Q: The target is an aspartyl protease, with this sequence: MGLTTQKLVVKERRQARRKATVNFLIDSGAVYSLVSAPLLKRLGIRPHRQVEFALADGTRITRKVGDAYFEYRGQGAAAPVIFGEEGDEPLLGATTLESLGLVLDPFKRQLIPMRMLLV

The starting nanobody, numbered sequentially along its chain, is: QWQLVESGGGLVQAGGSLRLSCTASGFTFSDYAMGWYRQTAGNEREWVALITRVGGTLYADSVKGRFTISRDNAKNTVYLQMNSLKPEDTAVYYCTAKNFGLSGPYEEYWGQGTPVTVSS

A: All the structures and binding outcomes here come from computed models of the interface, not from measurements.

Q: What happens with T52Y in the binder's CDR2 and L102K in CDR3?

A: Predicted binding is reduced. Neither this design nor the starting nanobody settles into a reliable position on the target, so contacts cannot explain the difference. The starting sequence remains the current lead.

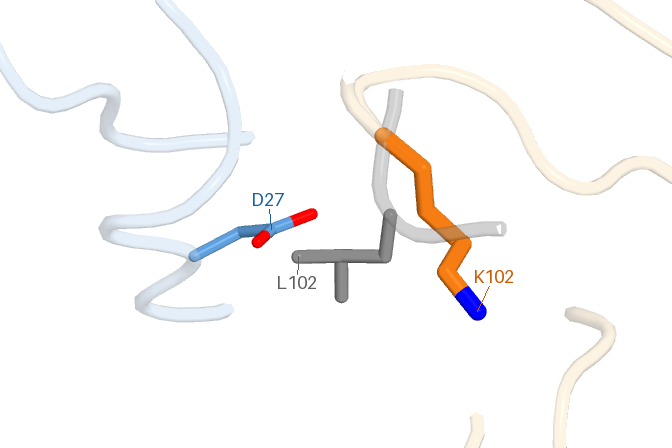
L102K near target D27, with the old binder laid onto the new pose, the old side chain in gray, the new one in orange and the target in blue. Here and below, any dashes link polar atoms that lie close in one sampled model; some don't hold up in repeat predictions, and the text doesn't count them.

Q: How about S30R in CDR1 with G101E in CDR3?

A: The pair is expected to hurt. Both swaps replace a small residue with a long, charged one, but the binder's placement is still uncertain, so neither can be tied to a target partner.

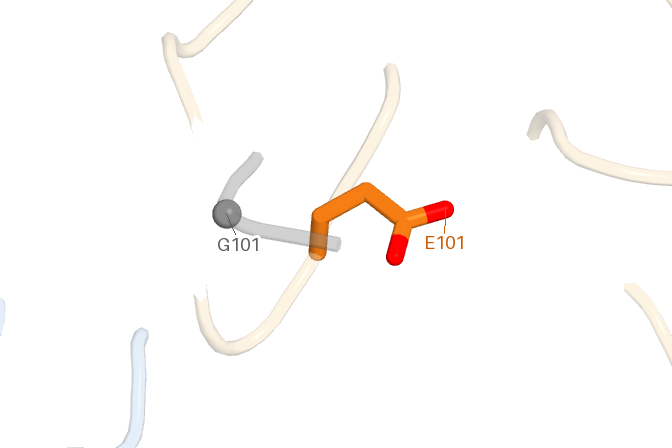
G101E, with the old binder laid onto the new pose and no target residue close enough to draw.

Q: And L50Y in CDR2 with F100Y in CDR3?

A: This is computed to be unfavorable. Position 50 gains a bulky ring and both positions gain a hydroxyl, but with no dependable complex before or after, the cause is unclear.

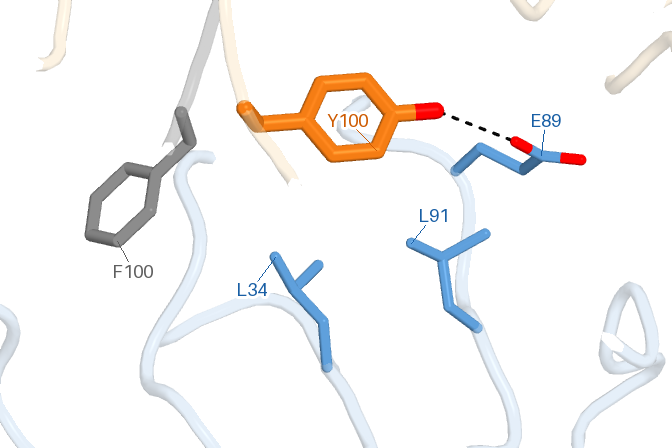
F100Y near target L34, E89 and L91, with the old binder laid onto the new pose.

Q: What does T52R do on its own?

A: Predicted binding is far stronger. The binder now takes a defined position, where R52 forms a salt bridge with target E89, rests against E89 and P90, and hydrogen-bonds to the backbone of target N23. Arginine's reach and positive charge plausibly suit this acidic loop, which also carries E85, E86 and D88. This design becomes the current lead.

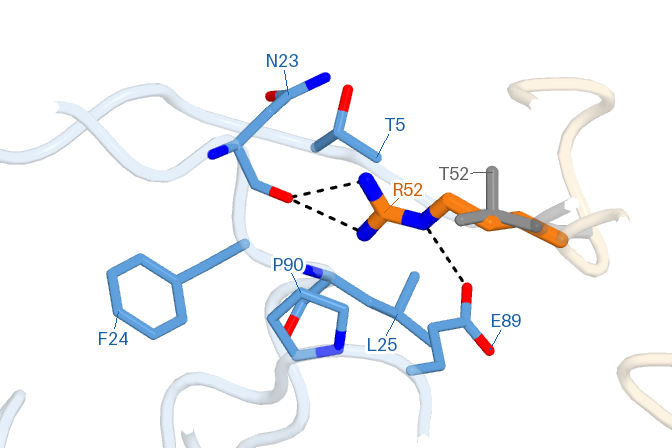
T52R among target N23, L25, E89 and P90.

Q: With R52 in place, what about L102G?

A: The design is less likely to bind, by the model. Binder L102 lies against target L3 and D27, and its backbone hydrogen-bonds to D27. Glycine keeps that bond but loses the side-chain packing, which may be the cost in this version of CDR3. The current lead keeps L102.

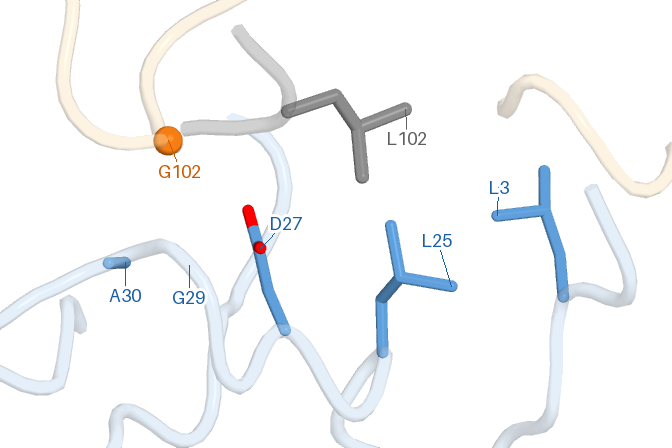
L102G beside target L3, L25, D27 and G29.

Q: What comes of R52N and R53M together in CDR2?

A: Predicted binding is much weaker. In the current lead, both arginines form salt bridges with target E89, and R53 also touches target L3. With neutral replacements, the binder has no well-defined placement. Losing the charge pairing is a likely reason, though the two swaps cannot be weighed separately.

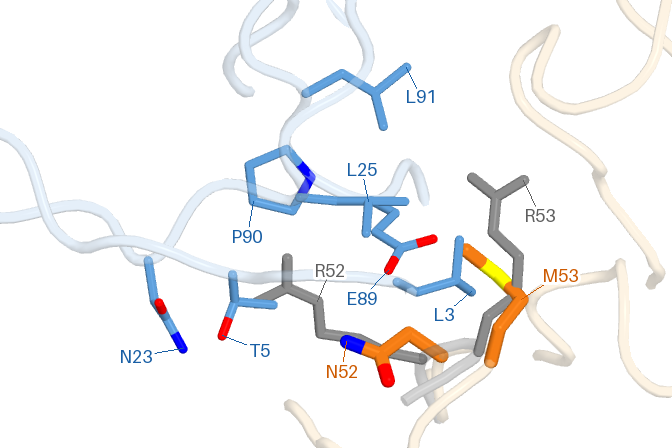
R52N and R53M laid onto the earlier pose, near target L3, N23, E89 and P90.

Q: And A33R in CDR1 with Y106D in CDR3?

A: These are computed to be strongly unfavorable. Binder A33 sits against target E89, and Y106 against target L55, but after the swaps the complex is uncertain. Arginine may be too large for the alanine's space despite the nearby acid, or aspartate may be a poor neighbor for leucine.

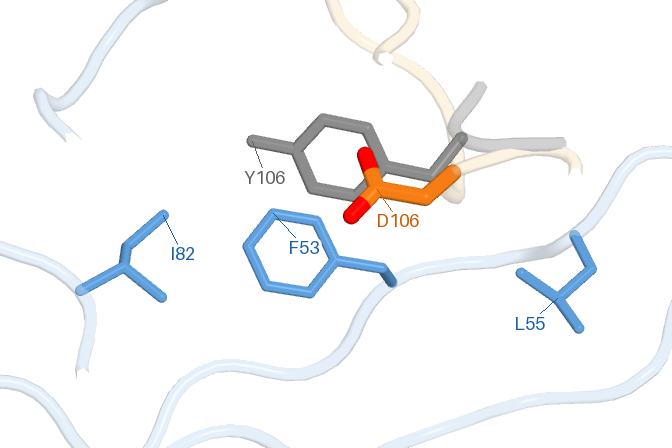
Y106D laid onto the earlier pose, near target F53, L55 and I82.

Q: What if the only swap is Y106P?

A: Predicted binding is essentially unchanged. Proline keeps the contact with target L55, and its backbone gains a hydrogen bond with that of target A56. Elsewhere, binder Y37 meets target G87 and binder F100 meets target I61. The extra contacts bring no clear benefit, so the current lead still carries only T52R.

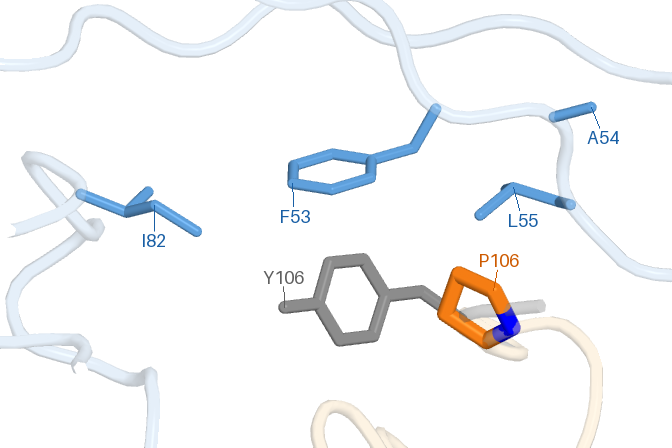
Y106P beside target F53, A54, L55 and I82.

Q: What about combining L102G and Y106P?

A: Predicted binding is improved. G102 again gives up the leucine's packing while holding its backbone bond to target D27, and position 106 moves from target L55 to F53, whose aromatic ring is a good partner for proline.

Neither swap helps alone, so the gain appears to depend on the pairing. Perhaps a flexible glycine lets CDR3 adjust around the rigid proline. The current lead now carries T52R, L102G and Y106P.

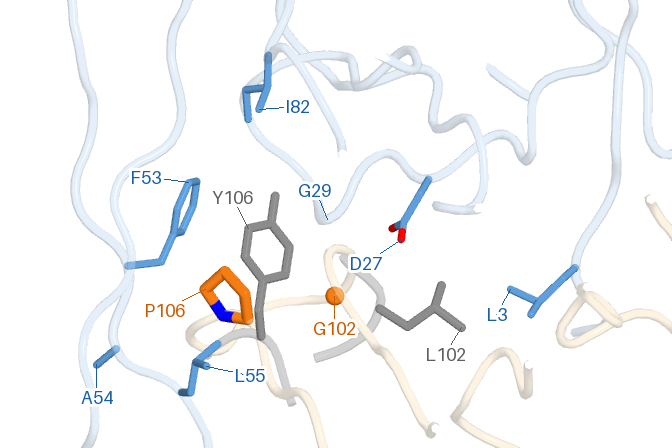
Y106P and L102G with target L3, D27, F53 and L55.

Q: From there, how does L50K fare?

A: It is expected to hurt badly. Binder L50 packs against target E89, and with lysine the model no longer places the binder reliably. A positive charge looks attractive beside a glutamate, but this spot may need leucine's nonpolar shape against the carbon portion of that side chain.

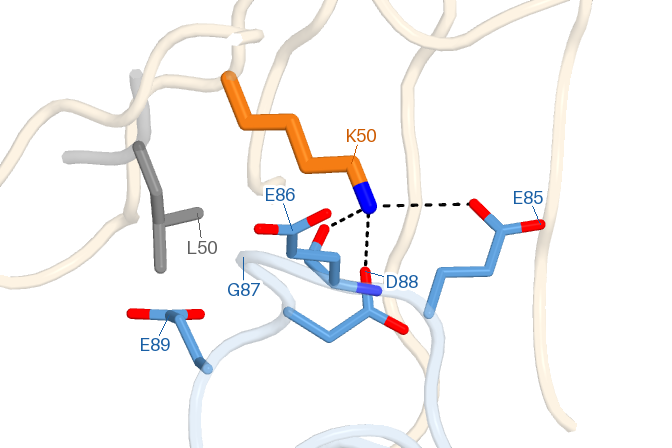
L50K beside the target loop from E85 to E89.

Q: What about R52F with R53L?

A: Predicted binding drops sharply. In the current lead, both arginines pair with target E89, and R52 hydrogen-bonds to the backbones of target N23 and P90. Phenylalanine and leucine side chains can do neither, which probably explains why no convincing complex forms.

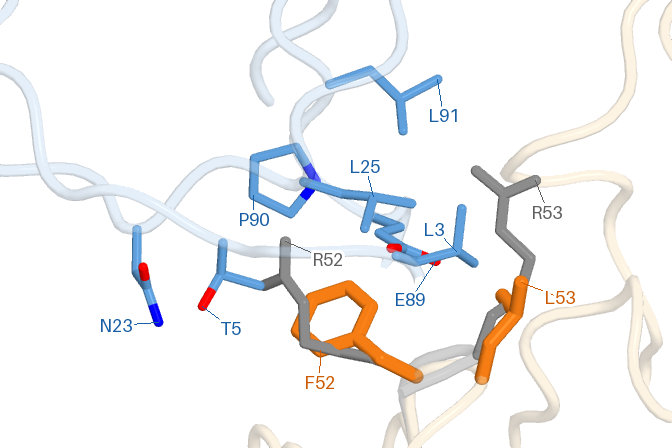
R52F and R53L laid onto the earlier pose, near target L3, N23, E89 and P90.

Q: And L50S with R53M?

A: This design is far less likely to bind, by the model. Position 50 leaves target E89 for G87, where serine hydrogen-bonds to the backbone. M53 touches target L3 and L25 but lacks arginine's salt bridge to E89. Binder A33 also loses E89, and R52 loses its bond to target P90. A looser hold around E89 seems the likely cause, though neither swap is isolated.

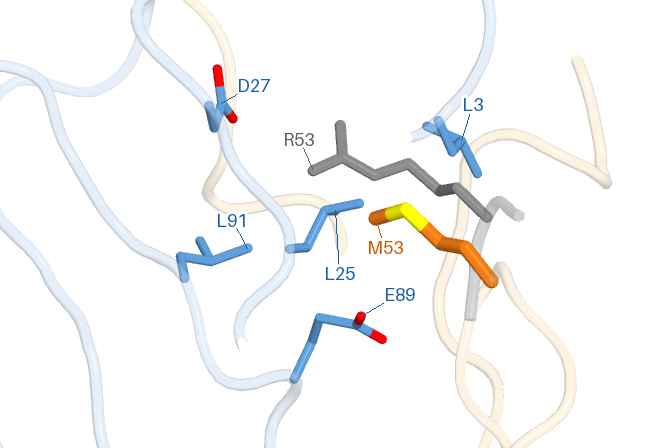
R53M among target L3, L25, D27 and E89.

Q: What do L58F in CDR2 and P106V in CDR3 do?

A: They are computed to be highly unfavorable. Binder L58 has no consistent target partner, while P106 rests on target F53, and the new design has no trustworthy placement. Valine may lose a loop shape that proline sets, but the larger ring at 58 could also be responsible.

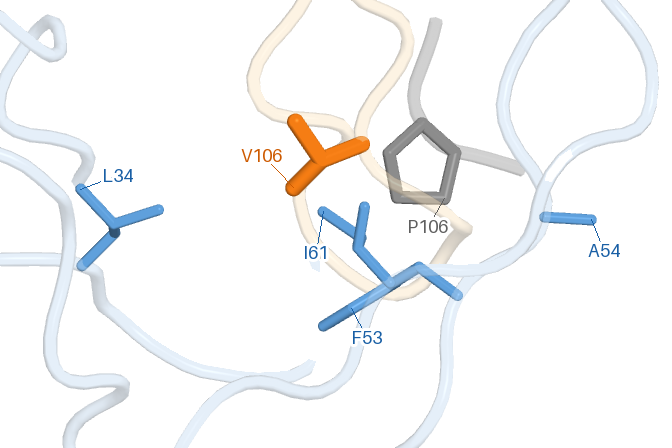
P106V laid onto the earlier pose, near target L34, F53, A54 and I61.

Q: How about V54K in CDR2?

A: Predicted binding is greatly reduced. Binder V54 makes a hydrophobic contact with target L3, and with lysine the binder's position becomes uncertain. This part of CDR2 faces a leucine, so a long, charged side chain probably fits poorly.

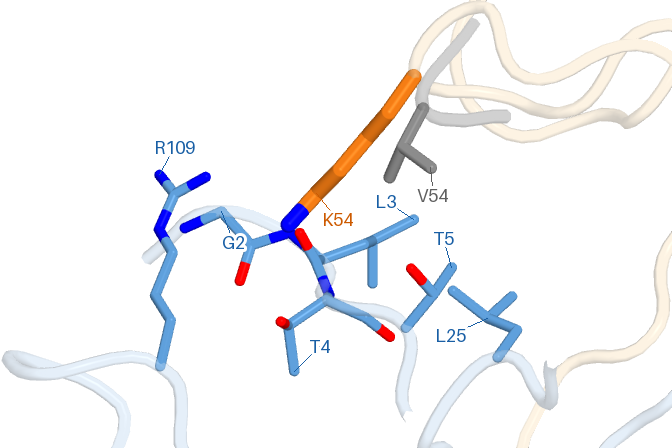
V54K laid onto the earlier pose, near target L3, T5, L25 and R109.

Q: What happens with L50D?

A: It is expected to hurt a great deal. The leucine that lies against target E89 is gone, and no clear binding arrangement remains. Aspartate may be repelled by the acidic loop, but since lysine also fares badly here, the simpler inference is that position 50 favors a nonpolar side chain over either charge.

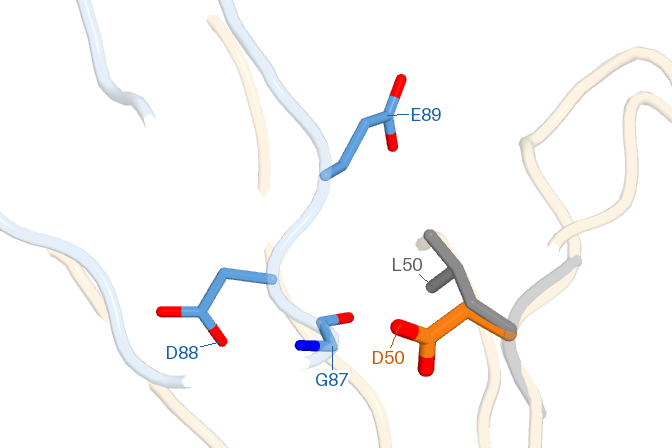
L50D laid onto the earlier pose, near target G87, D88 and E89.

Q: And R52Y alone?

A: Predicted binding is far weaker. Tyrosine keeps the hydrogen bond to target N23 and the packing against E89 and P90, and it adds a contact with target T5. The backbone of binder R53 even gains a bond to E89. However, position 52 loses its salt bridge and its bond to P90, and a rigid, neutral ring apparently cannot compensate in this design.

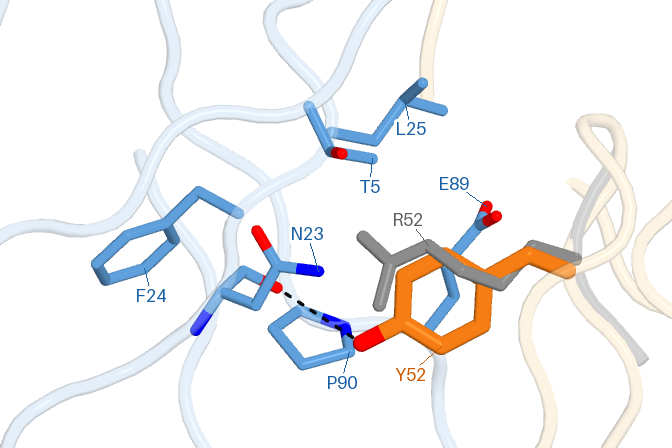
R52Y among target T5, N23, E89 and P90.

Q: What about R52T with E107A in CDR3?

A: Together they are computed to be favorable. T52, the starting residue, still touches target E89 but gives up arginine's salt bridge and hydrogen bonds. Binder R53 gains packing and a backbone hydrogen bond with E89. Where E107 rests on target A56, alanine only grazes L55 and A56, and binder E108 loses its contact with L55.

These contacts do not fully explain the gain. Removing a negative charge may help against an acidic site, and a small residue at 52 may let R53 settle closer, but neither swap can take the credit alone. Both join the current lead.

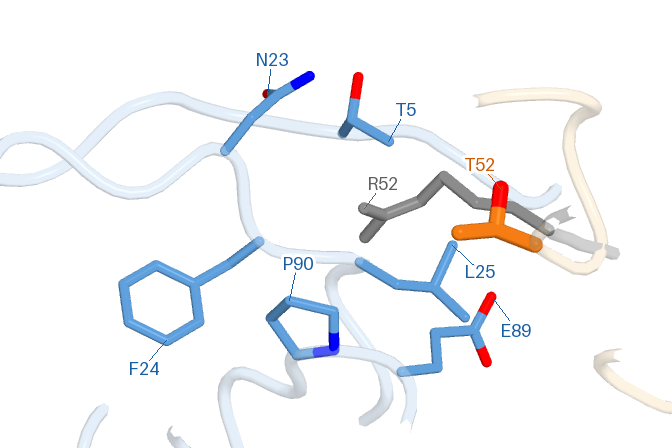
R52T among target N23, L25, E89 and P90.

Q: What is the effect of T52V with G102L?

A: The design is much less likely to bind, by the model. Beforehand, T52 touches target E89 and G102 only skims target D27 and G29; afterward, the binder cannot be placed with confidence. Valine removes threonine's hydroxyl, while leucine may take away flexibility that CDR3 needs alongside P106. Either could matter, and neither is kept.

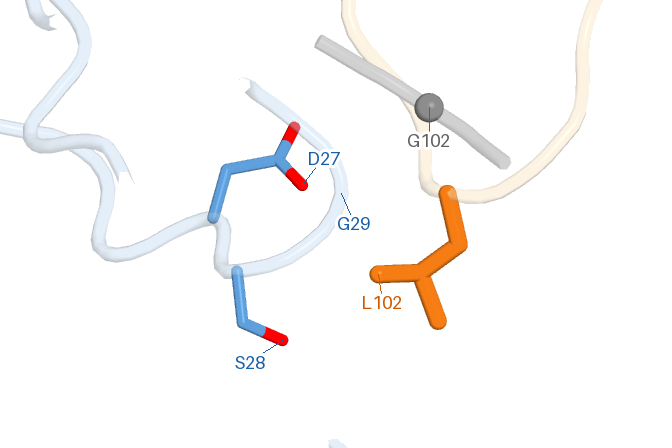
G102L laid onto the earlier pose, near target D27, S28 and G29.

Q: Which design comes out best overall?

A: It is the one made by R52T with E107A, and its predicted binding is far stronger than the starting nanobody's. With position 52 back to threonine, it differs from the start only by L102G, Y106P and E107A, all in CDR3. Its sequence is: QWQLVESGGGLVQAGGSLRLSCTASGFTFSDYAMGWYRQTAGNEREWVALITRVGGTLYADSVKGRFTISRDNAKNTVYLQMNSLKPEDTAVYYCTAKNFGGSGPPAEYWGQGTPVTVSS

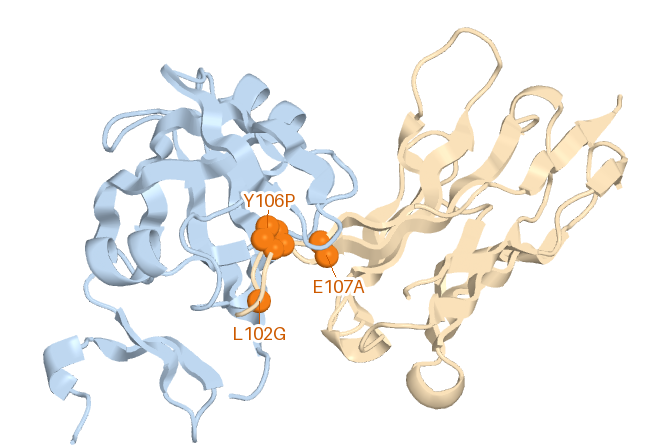
The whole final complex, with the target in pale blue, the binder in pale orange and the side chains that differ from the start as orange spheres.

Q: So what does this target want from a binder?

A: The predictions favor a close fit around the target's acidic loop, E85 to E89, with positive charge in specific places. Binder R53 forms salt bridges with target E89 and D27, and every design that replaces it fares much worse, though always alongside another swap. Small A33 and T52 pack against E89. Arginine at 52 helps with the original CDR3, while threonine serves with the altered one.

Several positions contribute modelled contacts without ever being varied. Binder K98 pairs with target E85 and D88, E108 pairs with target R63, and framework residues Y37 and W47 lie against the acidic loop.

The predictions also favor nonpolar side chains nearby: binder L50 against target G87, V54 against target L3, and F100 against target L34 and I61. In CDR3, they favor glycine at 102 together with proline at 106, which meets target F53, L55 and A56, and possibly a small, neutral residue at 107.

They argue against a charge at 50, lysine at 54, aromatic rings at 52, and glycine at 102 without the proline. Even beside an acidic loop, an added positive charge is expected to help only where the side chain fits and can reach a partner.